# Swapping side chains in a minibinder against a Bacteriovoracales CBS domain-containing protein

The target is a CBS domain-containing protein from Bacteriovoracales.

Target sequence: MSYNNNPIFAIFYKKGAQMNVFDIMSTNPITIGEGKSLKYALELMRENNIRHLPVLKAGKASGILSERDIRFLEGYERVDLEELSVSDAFTDDLYSVSPDESVKSASKLMFENKIGSLLVKKDQDLVGIITWIDILKYVSNN

Starting binder: SEEARRIYRREIARFKRMDVDDKKRAVNFLIKQVRRLYEGRGDREVEALLDEAKRAVRSGDDEAMLYVFRKLLATLLSN

All structures and outcomes below are predictions from a structural model, and none has been verified by experiment.

## Step 1: K32->E

Binder K32, on helix 2, hydrogen bonds to the backbone of target S87 and rests against target D88. In the K32->E variant, the predicted interaction is greatly weakened. The model cannot place the binder reliably. Glutamate cannot donate that hydrogen bond, and its negative charge probably repels D88. The swap is dropped.

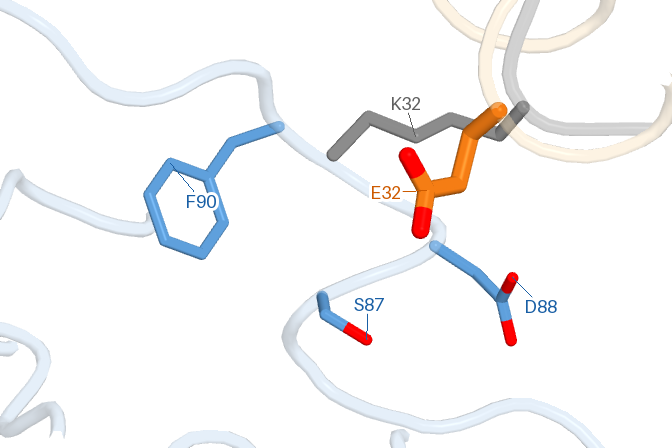
K32->E beside target S87, D88 and F90, with the old side chain gray, the new one orange and target residues blue. Here and below, any dashes link polar atoms that lie close in one sampled model; the text follows the consensus of the predictions, so the two can differ.

## Step 2: N28->L + F29->R

On helix 2, binder N28 touches target T91, and binder F29 lies against target L73 and L84. The model says this pair severely weakens the interface. No trustworthy complex emerges. A charged arginine likely suits those leucines poorly, though neither swap is tested alone.

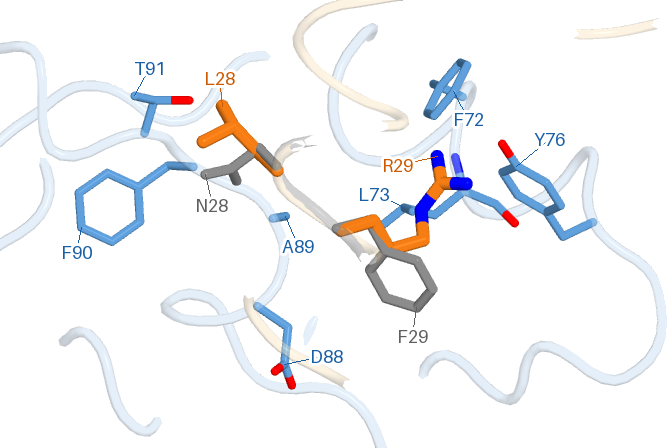
N28->L + F29->R laid onto the earlier design's pose, near target L73, Y76, D88 and T91.

## Step 3: F29->Y + R36->W

Binder F29 meets the two target leucines, while binder R36, further along helix 2, forms a salt bridge with target D88. In silico, these swaps should lower affinity sharply. The binding position becomes uncertain. Tryptophan cannot supply the salt bridge, but the added hydroxyl at position 29 could also matter.

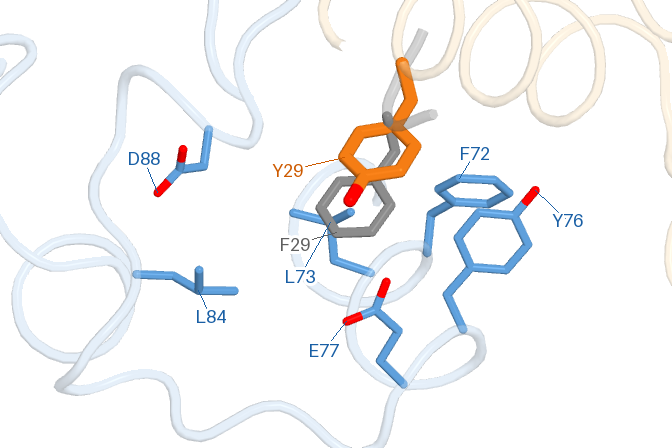
F29->Y among target L73, Y76, E77, L84 and D88.

## Step 4: R10->I + R36->Y

Binder R10, on helix 1, pairs with target E77, and binder R36 with target D88. Set against the starting design, this variant is a far weaker predicted binder. Its docking is again unresolved. Both swaps remove a positive charge facing an acid, so either could be responsible.

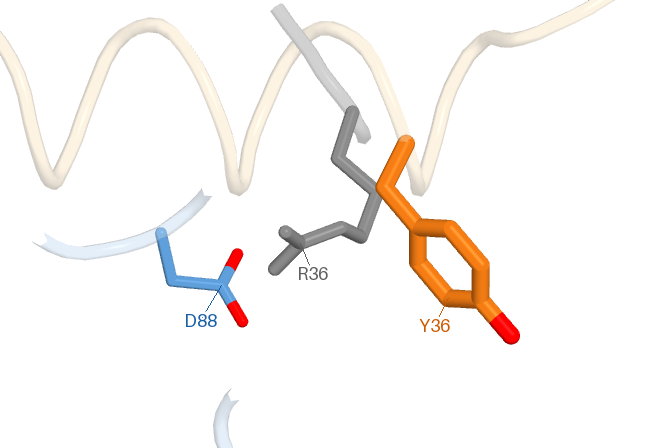
R36->Y beside target D88.

## Step 5: V20->I + R25->M

On helix 2, binder V20 grazes target K114. Binder R25 forms a salt bridge with target D69 and leans on target F72 and the like-charged R68. With both swaps, the computed interaction is much weaker. The model finds no dependable arrangement. Losing the D69 bridge seems a likelier cause than enlarging a peripheral valine.

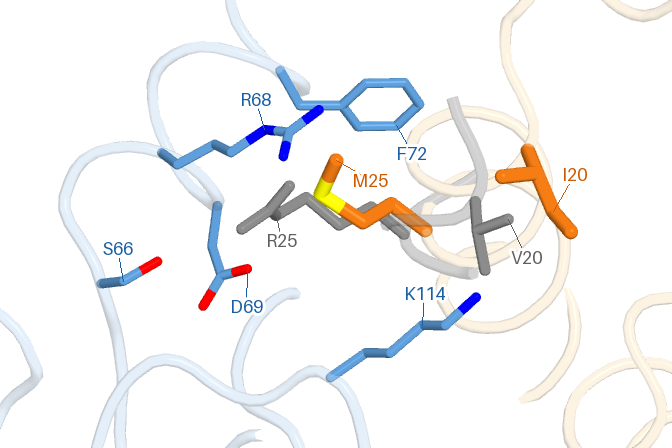
V20->I + R25->M near target R68, D69, F72 and K114.

## Step 6: D22->M

Binder D22, on helix 2, makes a salt bridge with target R68 and touches target F72. The model says D22->M weakens the interface drastically. The binder has no clear placement, suggesting that a longer, neutral side chain cannot stand in for a small acid beside R68.

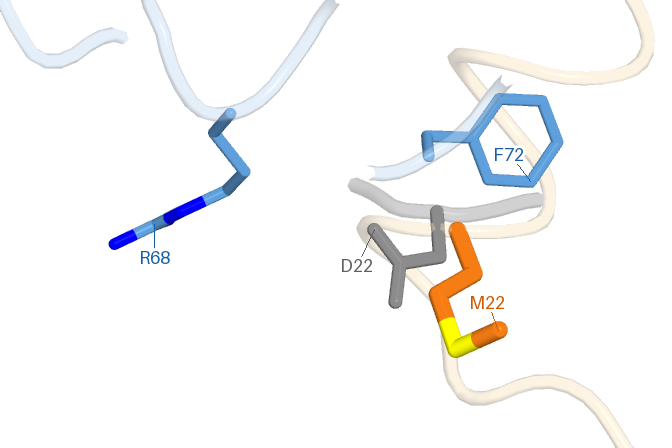
D22->M beside target R68 and F72.

## Step 7: R14->K

Binder R14, on helix 1, only brushes target G75 and Y76. In silico, R14->K should leave affinity about the same. Lysine still skims G75, and binder R58 gains a salt bridge with target D93. Keeping the charge at such a light contact probably changes little. The starting design remains the best design so far.

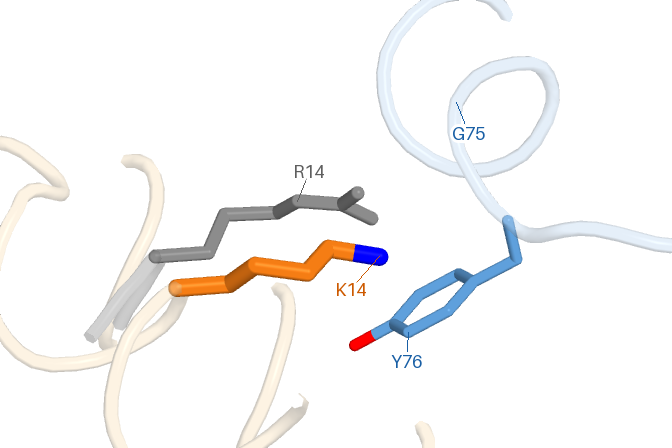
R14->K near target G75 and Y76.

## Step 8: R9->E + F69->Y

Neither binder R9, on helix 1, nor binder F69, on helix 4, has a lasting target contact. Set against the starting design, the variant is a stronger predicted binder. Binder Y69 hydrogen bonds to target Y76, which now also touches binder E11 and F29. Binder E9 stays out of contact. The new hydroxyl plausibly anchors Y76, although its effect is not isolated. Both swaps are carried forward.

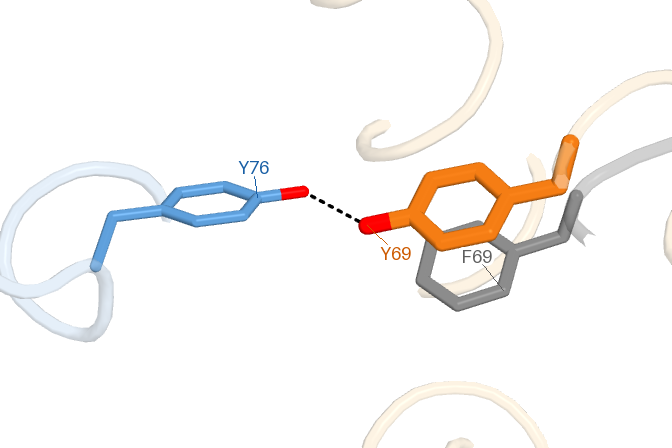
F69->Y beside target Y76.

## Step 9: F29->Y

Binder F29 now sits among target L73, Y76, L84 and D88. In the F29->Y variant, the modelled interaction is strengthened. Tyrosine gives up L84 but hydrogen bonds to target E77. Binder R14 bonds to the backbone of target Y76 while nearing the like-charged target R78, and binder M18 reaches Y76. Binder E11 leaves Y76, and binder R10 and D22 lose their salt bridges.

The hydroxyl likely adds a polar anchor while the ring keeps most of its packing. The loss in step 3 may therefore reflect R36->W, or the absence of binder Y69. This swap is kept.

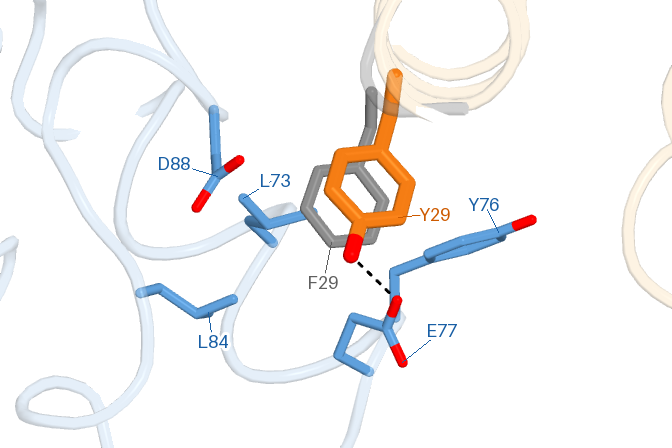
F29->Y among target L73, Y76, E77, L84 and D88.

## Step 10: R25->K + R58->Y

Binder R25 bridges to target D69, and binder R58, on helix 3, lightly touches target Y95. The model says the pair greatly weakens the interface. Lysine loses the bridge yet stays near the positive target R68, and binder Y58 makes no stable contact. The binder shifts, regaining the R10 and D22 salt bridges but pulling its R14 and M18 off target Y76. Positive charge alone may be insufficient at position 25, though R58->Y could contribute.

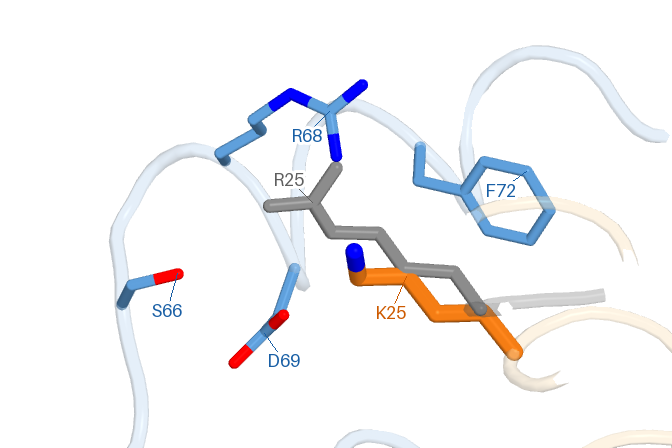
R25->K near target S66, R68, D69 and F72.

## Step 11: R10->S

In the best design so far, binder R10 no longer holds any target residue. In silico, R10->S should not appreciably alter affinity. Serine makes no contact either, so there is probably little to gain or lose here. The swap is not adopted.

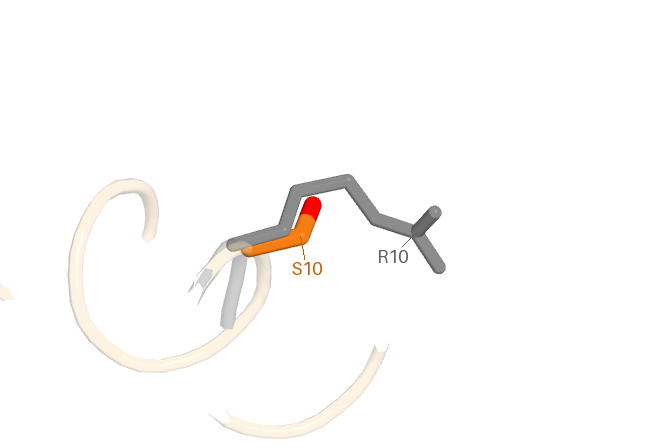
R10->S, with no target residue close enough to be drawn.

## Step 12: R14->K + R25->L

Binder R14 lies against target Y76 and bonds to its backbone, while binder R25 pairs with target D69. Set against the best design so far, this variant is a much weaker predicted binder. Lysine loses Y76 but stays near target R78, and leucine retains only target F72. New links from binder D22 and Q33 to target R68 and D88, respectively, do not compensate. R14 has more to lose than in step 7, so both swaps may hurt.

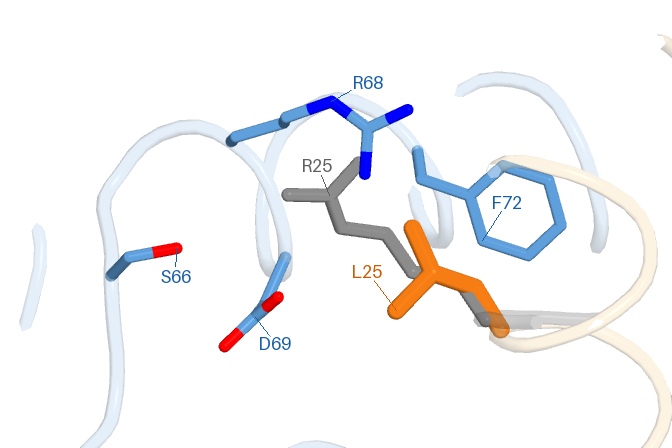
R25->L near target S66, R68, D69 and F72.

## Step 13: D22->Y + K32->Q

Binder D22 touches target F72, and binder K32 bonds to the backbones of target S87 and F90. In this variant, the predicted interaction is greatly weakened. Tyrosine keeps F72, and glutamine keeps F90 but loses S87. Binder Q33 gains a bond to target D88, while binder Y29 loses its bond to target E77. As in steps 1 and 6, the original charges seem to matter, though their shares cannot be separated here.

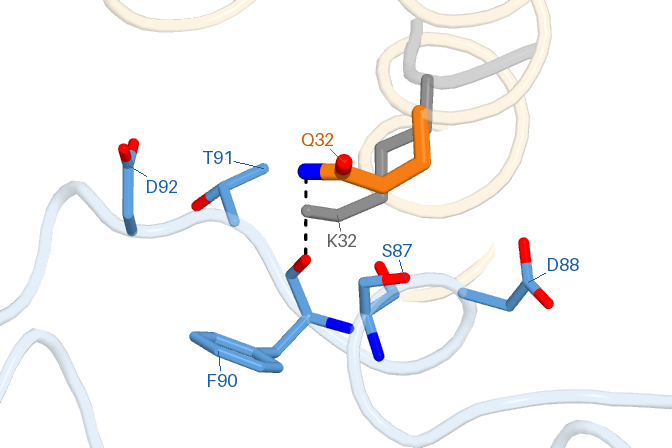
K32->Q near target S87, D88, F90 and D92.

## Step 14: Y29->L + Y69->N

Binder Y29 and Y69 hydrogen bond to target E77 and Y76, respectively. The model says replacing both severely weakens the interface. Leucine holds only target L73 and Y76, and asparagine makes no lasting contact. Binder D22 recovers its salt bridge, but binder R14 loses its backbone bond and binder M18 leaves Y76. The shorter side chains probably cannot reach the tyrosines' polar partners.

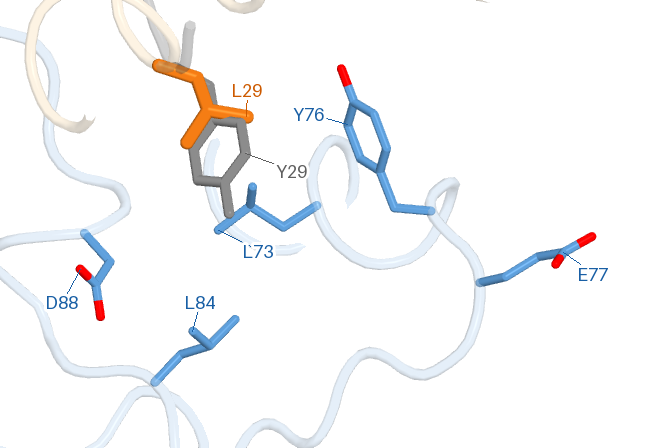
Y29->L among target L73, Y76, E77, L84 and D88.

## Step 15: R25->Y

Binder R25 lies along target R68 and F72 and pairs with target D69. In silico, R25->Y should lower affinity steeply. The model cannot settle on a complex. This lone swap supports the hints from steps 5, 10 and 12: arginine's reach and charge together likely secure D69.

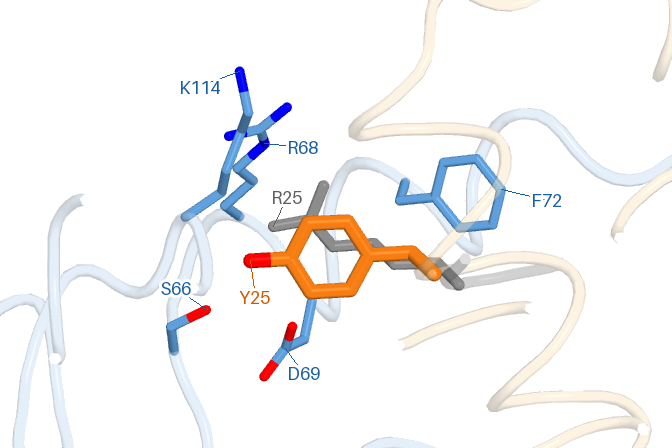
R25->Y near target R68, D69, F72 and K114.

## Step 16: R58->N

Binder R58 has only a glancing contact with target Y95. Set against the best design so far, R58->N gives a weaker predicted binder. Asparagine loses that contact, while binder D22 regains its bridge to target R68. These changes hardly explain the decline. Attraction to target D93, seen in step 7, may play a part.

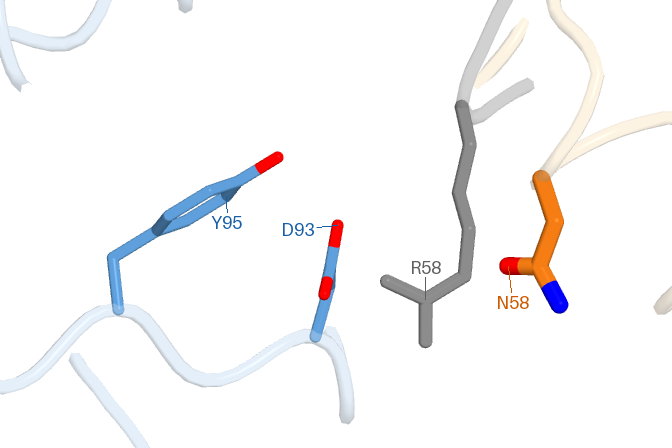
R58->N near target D93 and Y95.

## Step 17: M18->F + V57->I

Binder M18, in the loop between helices 1 and 2, rests on target F72 and Y76. Binder V57, on helix 3, has no persistent target contact. In this variant, the computed interaction is strengthened. Phenylalanine meets the same rings, and isoleucine stays off the target. Binder N28 gains a bond to the backbone of target F90, and binder Q33 one to target D88. A rigid ring may fit the aromatic pair better, but V57->I could help indirectly. Both swaps are carried forward.

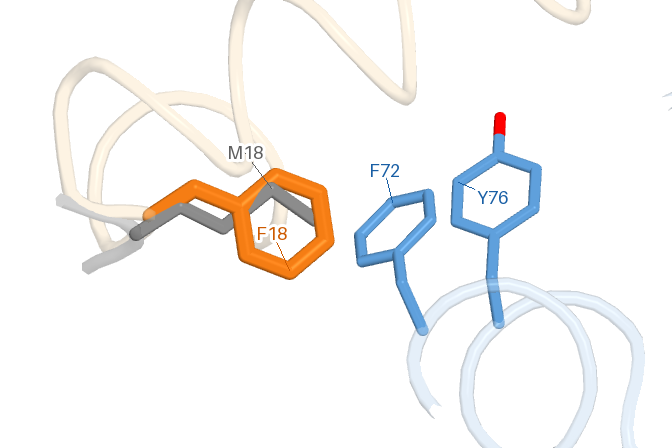
M18->F against target F72 and Y76.

## Step 18: A26->M

Binder A26, on helix 2, sits against target F72. The model says A26->M greatly weakens the interface. Methionine extends to target Y76, and binder E11 gains a hydrogen bond to that residue, but binder Y29 loses its packing there. The larger side chain probably crowds an already filled space, and the swap is dropped.

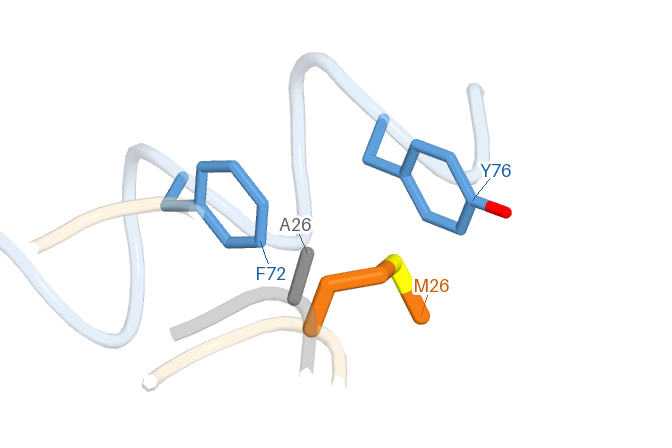
A26->M beside target F72 and Y76.

## The resulting design

The best design overall comes from step 17 and carries R9->E + M18->F + F29->Y + V57->I + F69->Y. Its predicted binding is far better than that of the start, and its interface is modelled with confidence.

Final binder: SEEARRIYEREIARFKRFDVDDKKRAVNYLIKQVRRLYEGRGDREVEALLDEAKRAIRSGDDEAMLYVYRKLLATLLSN

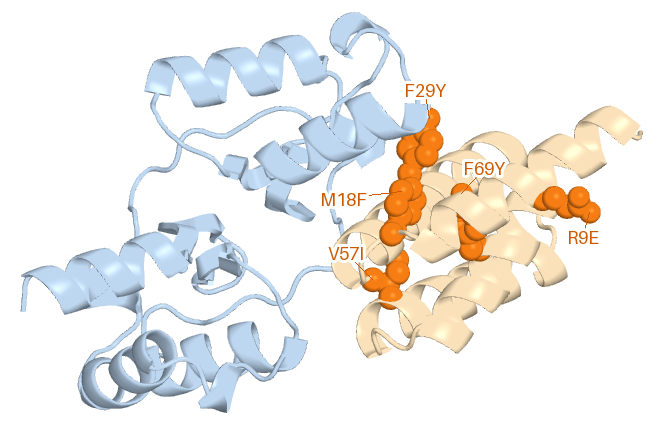
The final complex, with the target pale blue, the binder pale orange and the side chains that differ from the start as orange spheres.

## What this target wants

The predictions favor aromatic side chains around target F72, L73 and Y76. Binder F18 meets both rings, binder Y29 combines packing with a hydrogen bond to target E77, and binder Y69 and R14 hydrogen bond to target Y76. Position 26 seems best kept small.

They also favor matched charges along helix 2: binder D22 for target R68, binder R25 for target D69, and binder R36 for target D88. Binder K32 serves both target D92 and the backbones of target S87 and F90, with polar binder N28 and Q33 adding hydrogen bonds nearby. At the edge, binder position 10 tolerates serine, while position 58 does better with arginine than asparagine.

The swaps to avoid, by these predictions, are those that neutralize or reverse the helix 2 charges, replace R25 even with lysine, shorten both tyrosines, or add bulk at position 26.